# An antibody Fv against DNA polymerase V

Our starting design was an antibody Fv whose heavy and light chains both rested on DNA polymerase V, or possibly one domain of it.

Target: MPRTADIYAAFVAAIQLNPKGYRYLSTDSFIEKLREFNWHYTREDANAWIERYQKDFADKTTDGSDNRYWILCNMGRVQ

Starting design: VH: EVQLQQSGPELVKPGASVKVSCKASGYTFTDYNIYWVKQNHGESLEWIAYISARSGETFYNQKFQGKATVTLDKSSSTAFMHLNSLTSEDSAVYYCARLTLVYSFWGQGTLVTVSA VL: QAVVTQESALTTSPGETVTLTCRSSTGAEEGLRFANWVQEKPDHLFSGLIGVNGRRSPGVPARFSGSLTGDKAVLTITGAQTEDEAIYFCALRFPSTRVFGGGTKLTVL

Co-folded model of the target and the binder:
């Protein structure tokens, strides 16, 4: 039976590193990893989960798609 | 507007089968899952099953395994639930719903009455 | 498995603030984090109200708000109105399923 910890594990497994050193993922890659853990998220589910629990990832999507492009951005800026 | 339009009420005899339809509109059908819910006597709700409109994959509450079969037709944006071997315990209102973590949209319900 | 418990009935008056609660009998923390609230009006008219992150469904009045407090999901109606008389269900999301509460009948007198 899938667990909440498996959602985080799927998220981590979806993270990629590009040659310039940015950590990134797409919404659909997260969904694909979630299916491997028997979690069946829609894009709306996945995006809401990322917004809730992964606040250091910023939505850098340029085409208005719900298959969002998420990039790990500057941590902990004080304002 | 997201809408889920269900087929009309059914009056059937014990042992018969019924197929409830759920026509979706106002959104991209293949982007969401369709859930089926039974409203029991005393107004309690039970999840029956869901189907991914994207993949066609189905998932059932174990209690309804063998009782319910859910399907869909992408070209008509319609989901279906078939109930077999009906008894009086199956008399209820049945809903289709588009559920996510964020929003829920519900059909108007389909009354199924099993009467001898 | 999990039993989701809600108050069976509550009575309030127009203008009052009322809170409805939702808890899991098994203590499954995952379900409470993903609680959804649904309104049933006569005859069997279901409308989504509140989802995760406090997201109100389109058209839901601002007097409806949702929160998570300790071992409970909470629906608050700030300034109840007579049209808020309805049955309110919470649904807890577990892996691959949803479990519904028994519903709270709210009377506004």

Residues are numbered sequentially along each chain. Binder residues are labelled heavy or light, and the rest are the target's. All structures and outcomes here are model predictions, untested at the bench.

Heavy CDR-H3 and heavy Y32 gathered around the helical residues E44 and D45, while heavy Y50 and heavy F59 lay against H40 in the preceding loop. Salt bridges joined heavy E57 to R35 and light R93 to D45. The light chain also reached T4, W39, W49, R52 and Y53.

## 1. Heavy Y50F, light F94L and P95G

This mutant was predicted to bind more weakly than the start. Heavy Y50 had leaned on H40, light P95 had rested on R3 and W39, and light F94 had grazed W39. The model could not place the mutant reliably, so its contacts were unknown.

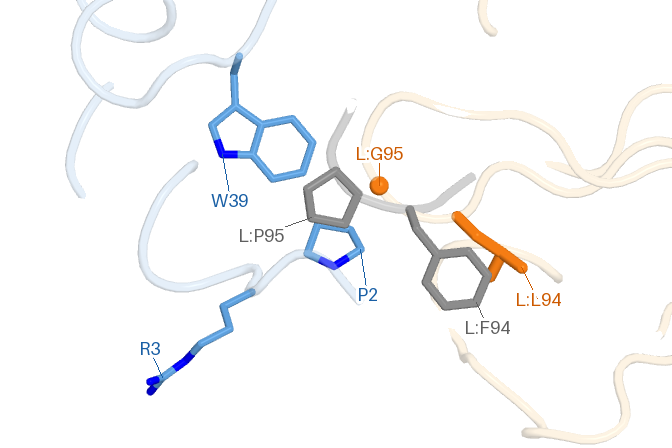
Light P95G and F94L near P2, R3 and W39, with old side chains gray, new ones orange and target residues blue. Only one of the repeated predictions is pictured each time, with dashes for its possible hydrogen bonds; the text counts only contacts that most of the models share.

## 2. Light F94L and P95G

Computed binding also went down with these two mutations alone, so heavy Y50F was not needed for a loss. Trading proline for glycine may have loosened CDR-L3 beside W39, but the pose was too uncertain to tell.

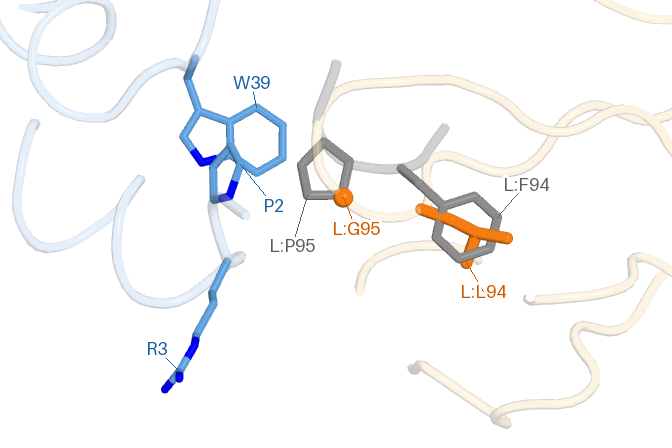
Light P95G and F94L, overlaid on the earlier pose, near P2, R3 and W39.

## 3. Light F34L and N53P

The pair was predicted to destabilize the complex. Light F34 had nestled against W49 and Y53, while light N53 had touched R52 and hydrogen-bonded to the A48 backbone. Proline cannot donate that bond, though no dependable pose confirmed this explanation.

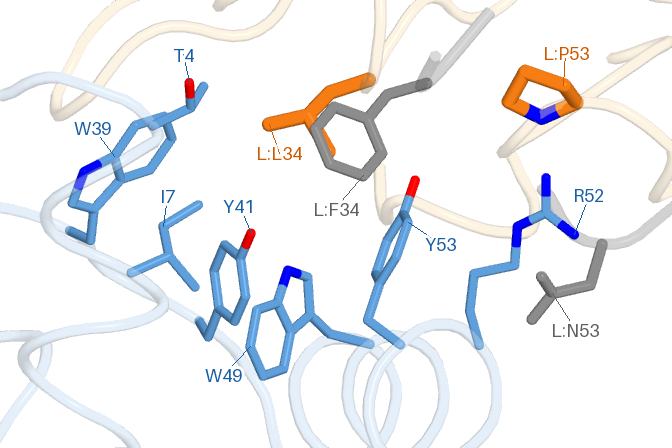
Light F34L and N53P near W49, R52 and Y53.

## 4. Light N53P and P95G

By the model, this mutant was less likely to bind. It altered contacts with both the R52 helix and the R3/W39 patch, and its uncertain placement left the cause open.

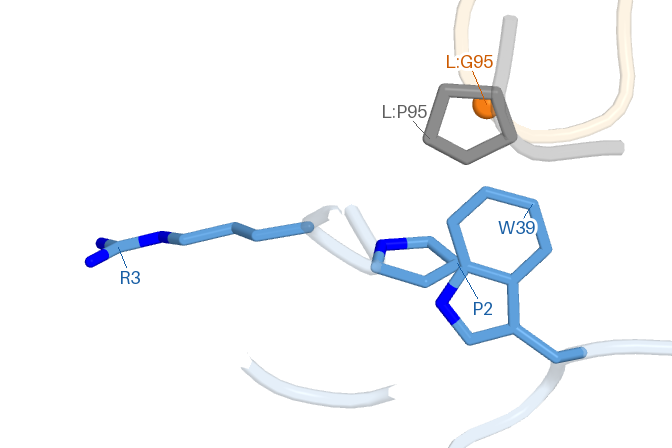
Light P95G, overlaid on the earlier pose, near P2, R3 and W39.

## 5. Heavy L101R and light R93H

Computed binding fell. Both original residues had held D45, heavy L101 through packing and a backbone hydrogen bond, light R93 through its salt bridge. Shorter, mostly neutral histidine is a poor substitute in such a bridge, but no credible pose emerged.

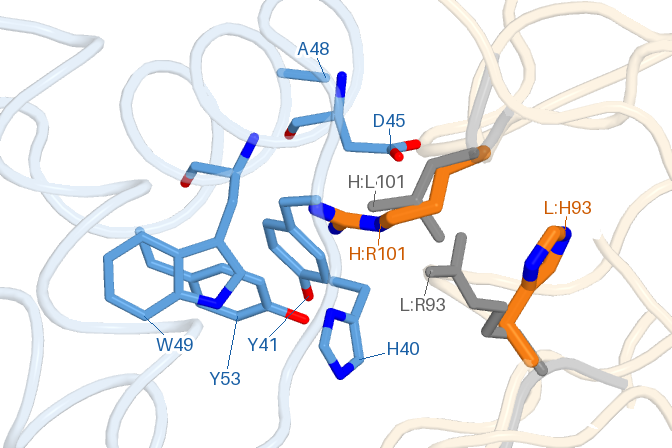
Heavy L101R and light R93H, overlaid on the earlier pose, near Y41, D45 and W49.

## 6. Heavy F59Y, L101I and Y103K

Weaker binding was predicted here. The original side chains had lain against H40, D45 and E44, respectively. Lysine might seem suited to acidic E44, yet without a settled pose there was no evidence that they paired.

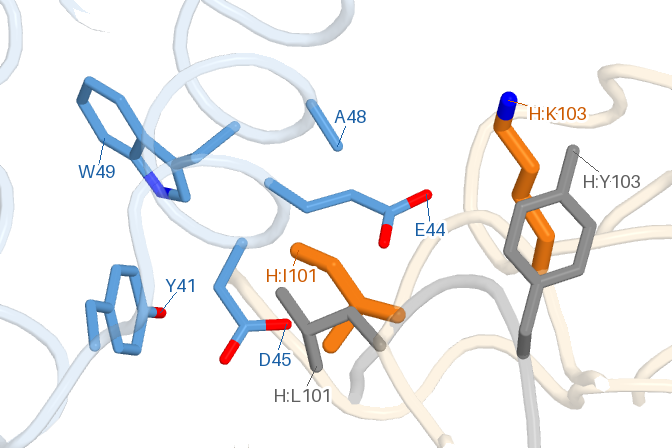
Heavy L101I and Y103K near E44 and D45.

## 7. Heavy Y32E and F59L

These mutations were predicted to destabilize the complex. They removed aromatic rings from beside E44 and H40. The new glutamate may have repelled E44, although the mutant's position was unresolved.

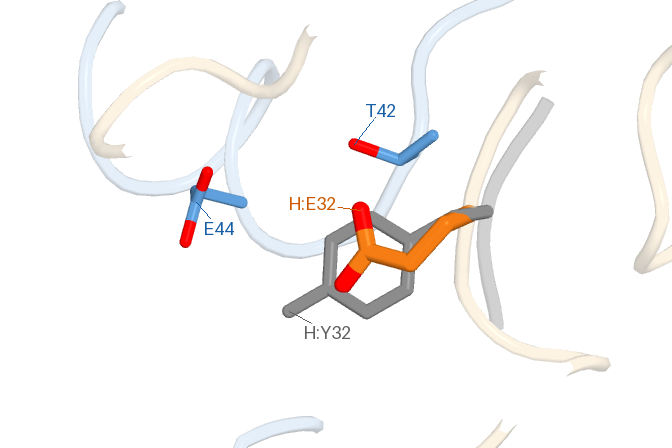
Heavy Y32E, overlaid on the earlier pose, near T42 and E44.

## 8. Light V52Q, N53L and F94P

The model rated this mutant less likely to bind. Light V52 and F94 had only brushed A48 and W39, whereas light N53 had made a hydrogen bond that leucine's side chain cannot. Again there was no trustworthy pose, and the start remained the best design so far.

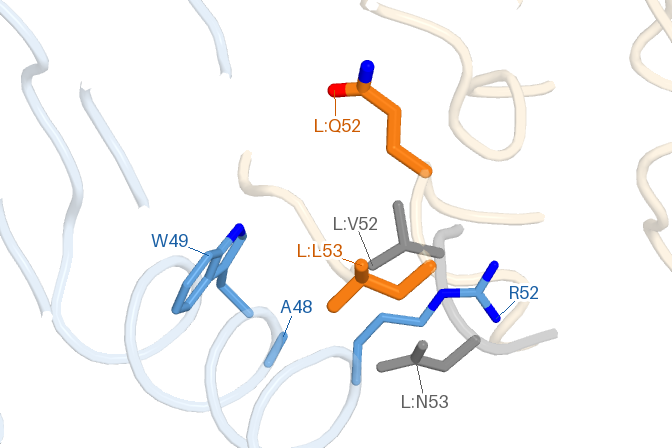
Light N53L and V52Q, overlaid on the earlier pose, near A48, W49 and R52.

## 9. Light R33D, F34L and P95G

Computed binding went up, and all three mutations were carried forward. Light D33 skimmed Y53 as arginine had, light L34 lost steady contact, and light G95 only brushed P2 and W39. Elsewhere, heavy E57 gained a hydrogen bond to H40, and light V52 settled against R52.

Light F34L and P95G had both appeared in losing mutants, so context evidently mattered. Swapping positive for negative charge near R52 may have helped, but light R33D was never tested alone.

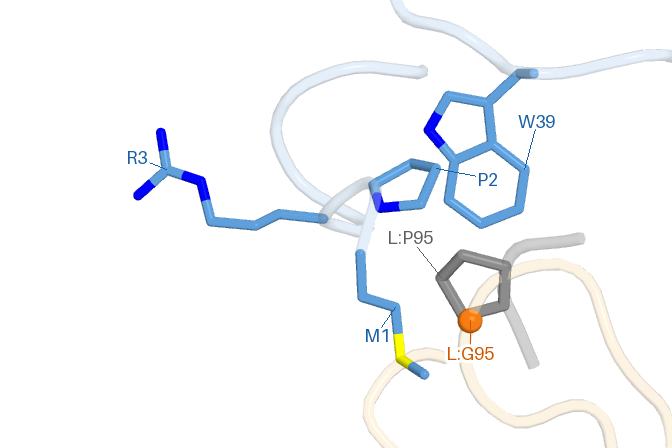
Light P95G near M1, P2, R3 and W39.

## 10. Heavy N33H and light F94L

This pair was predicted to stabilize the complex and became the best design so far. Heavy H33 kept asparagine's hydrogen bond to the H40 backbone and added packing on T42, plausibly because its ring offers more surface while remaining polar. Light L94 gave up a faint touch on M1, and heavy E57 lost its bond to H40.

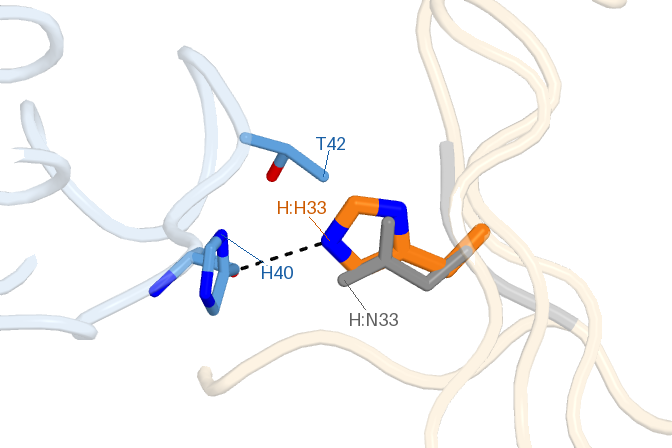
Heavy N33H near H40 and T42.

## 11. Heavy Y50F and light R98L

The mutant was predicted to bind much more tightly, and both mutations were kept. Heavy Y50 had by now only grazed H40; without the hydroxyl, the ring sat against it. Light position 98 had no steady target contact before or after, so any effect there was probably indirect.

New hydrogen bonds linked heavy Y32 to E44, light E30 to the T4 backbone, and the backbones of light S96 and N38. These may have outweighed the loss of a light D33 salt bridge to R52 and of light R93 packing on Y41. Neither mutation could take sole credit.

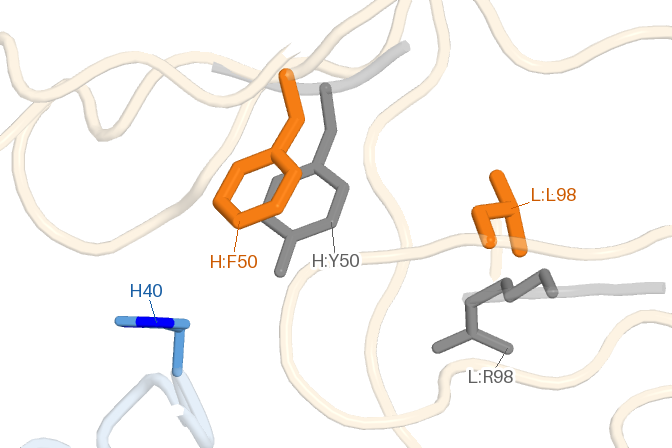
Heavy Y50F and light R98L, with the target's H40.

## 12. Heavy Y32E and light T26V

Computed binding dropped below the best design so far. Heavy Y32 had both packed on and hydrogen-bonded to E44; glutamate, perhaps repelled, merely brushed T42. Heavy H33 lost its bond to H40, and light S96 lost one to N38. New contacts from light V26 to M1 and from heavy D31 to T42 and R43 did not compensate.

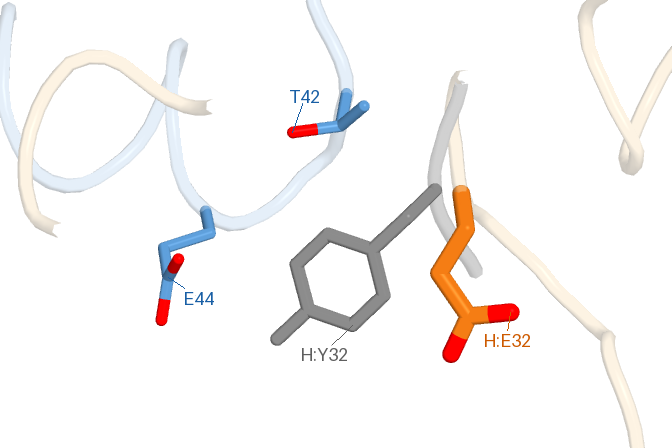
Heavy Y32E near T42 and E44.

## 13. Heavy Y32W, light R93L and L94K

Together these were predicted to destabilize the complex greatly. Tryptophan still lay against E44 but lacked the hydrogen bond. Light L93 surrendered the D45 salt bridge, and light position 94 remained marginal. Weakening the hold on both acids probably cost more than new bridges from light D33 to R52 and light R55 to E51 returned.

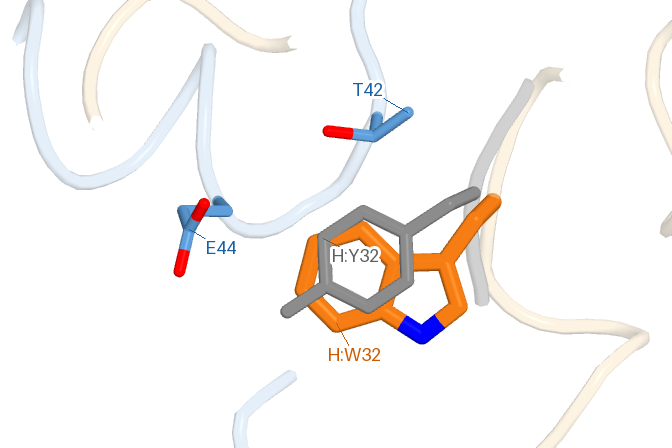
Heavy Y32W near T42 and E44.

## 14. Light N53D and S96G

This mutant was less likely to bind, by the model. Light D53 packed on R52 as asparagine had, without forming a salt bridge. Light G96 lost serine's hydrogen bonds to N38, and the pose shifted. Light R93 let go of D45, although light R55 paired with E51 and heavy Y103 met E44.

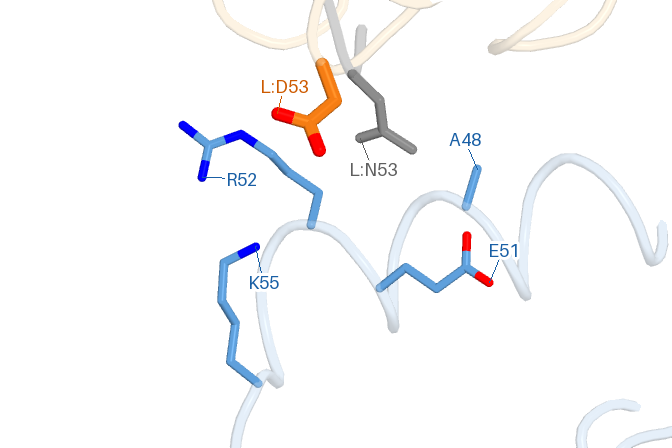
Light N53D near A48, E51, R52 and K55.

## 15. Light G31I and S96I

Computed binding fell sharply. Light I31 pressed on T4, which glycine had scarcely reached, and light I96 lay against H40 instead of bonding to N38. Hydrogen bonds from heavy Y32 to E44 and light E30 to the T4 backbone vanished. The added bulk apparently displaced polar contacts, and salt bridges gained at E51 and R52 did not make up for them.

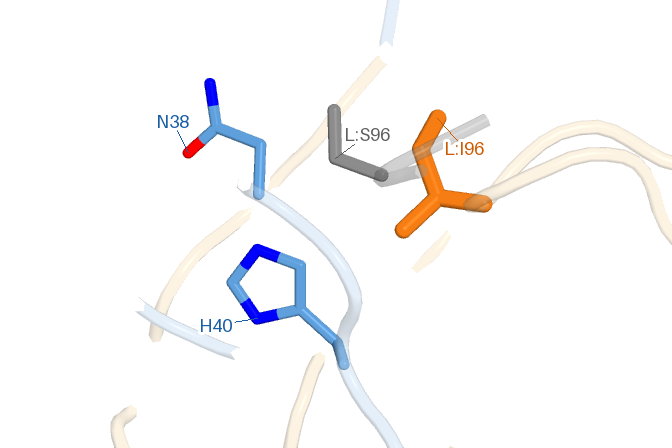
Light S96I near N38 and H40.

## 16. Heavy Y32H and light S96I

Far weaker binding was predicted. Heavy H32 left E44 and only skimmed T42, while light I96 again traded N38 for H40. Heavy F50 lost its packing on H40, perhaps crowded out, and light E30 lost its bond to the T4 backbone. The bridges to E51 and R52 reappeared without rescuing the mutant.

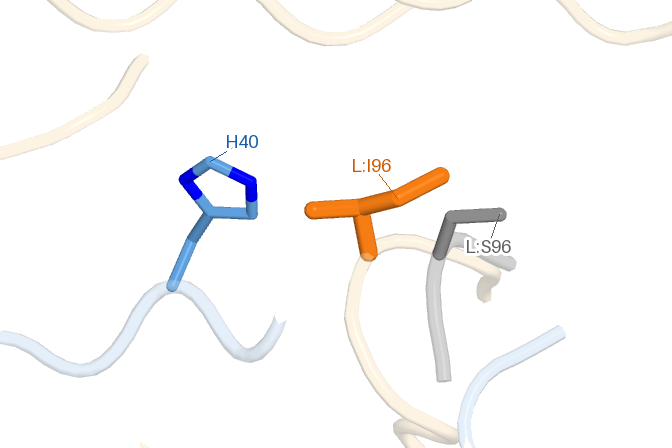
Light S96I near H40, with the old binder overlaid on the new pose.

## What this target asks of a binder

The best design overall was mutant 11, carrying heavy N33H and Y50F with light R33D, F34L, F94L, P95G and R98L. Its interface was confidently modelled, and it was predicted to bind far more tightly than the start.

Final design: VH: EVQLQQSGPELVKPGASVKVSCKASGYTFTDYHIYWVKQNHGESLEWIAFISARSGETFYNQKFQGKATVTLDKSSSTAFMHLNSLTSEDSAVYYCARLTLVYSFWGQGTLVTVSA VL: QAVVTQESALTTSPGETVTLTCRSSTGAEEGLDLANWVQEKPDHLFSGLIGVNGRRSPGVPARFSGSLTGDKAVLTITGAQTEDEAIYFCALRLGSTLVFGGGTKLTVL

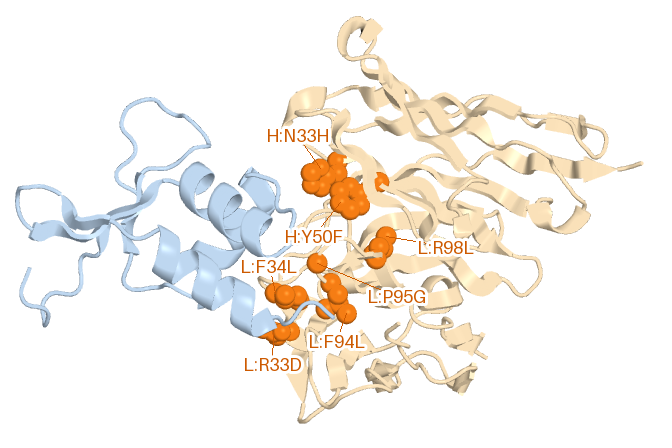
The whole final complex, with the target pale blue, the binder pale orange and side chains changed from the start as orange spheres.

Because mutations always came in groups, advice on any single position is an inference. The predictions favor a firm hold on the acidic helix: tyrosine at heavy 32 to pack on and bond to E44, supported by heavy T100 and V102, with heavy L101 and a positive light R93 on D45.

Along the neighboring loop, they favor phenylalanines at heavy 50 and 59 against H40, a polar ring at heavy 33 for the H40 backbone and T42, and a small hydrogen-bonding serine at light 96 for N38. Acidic side chains at heavy 57, light 30 and light 33 served R35, T4 and Y53, respectively.

They argue against an acid beside E44, bulk or glycine at light 96, and giving up the D45 salt bridge. Extra packing or bridges to E51 and R52 never made up for losing the central polar contacts.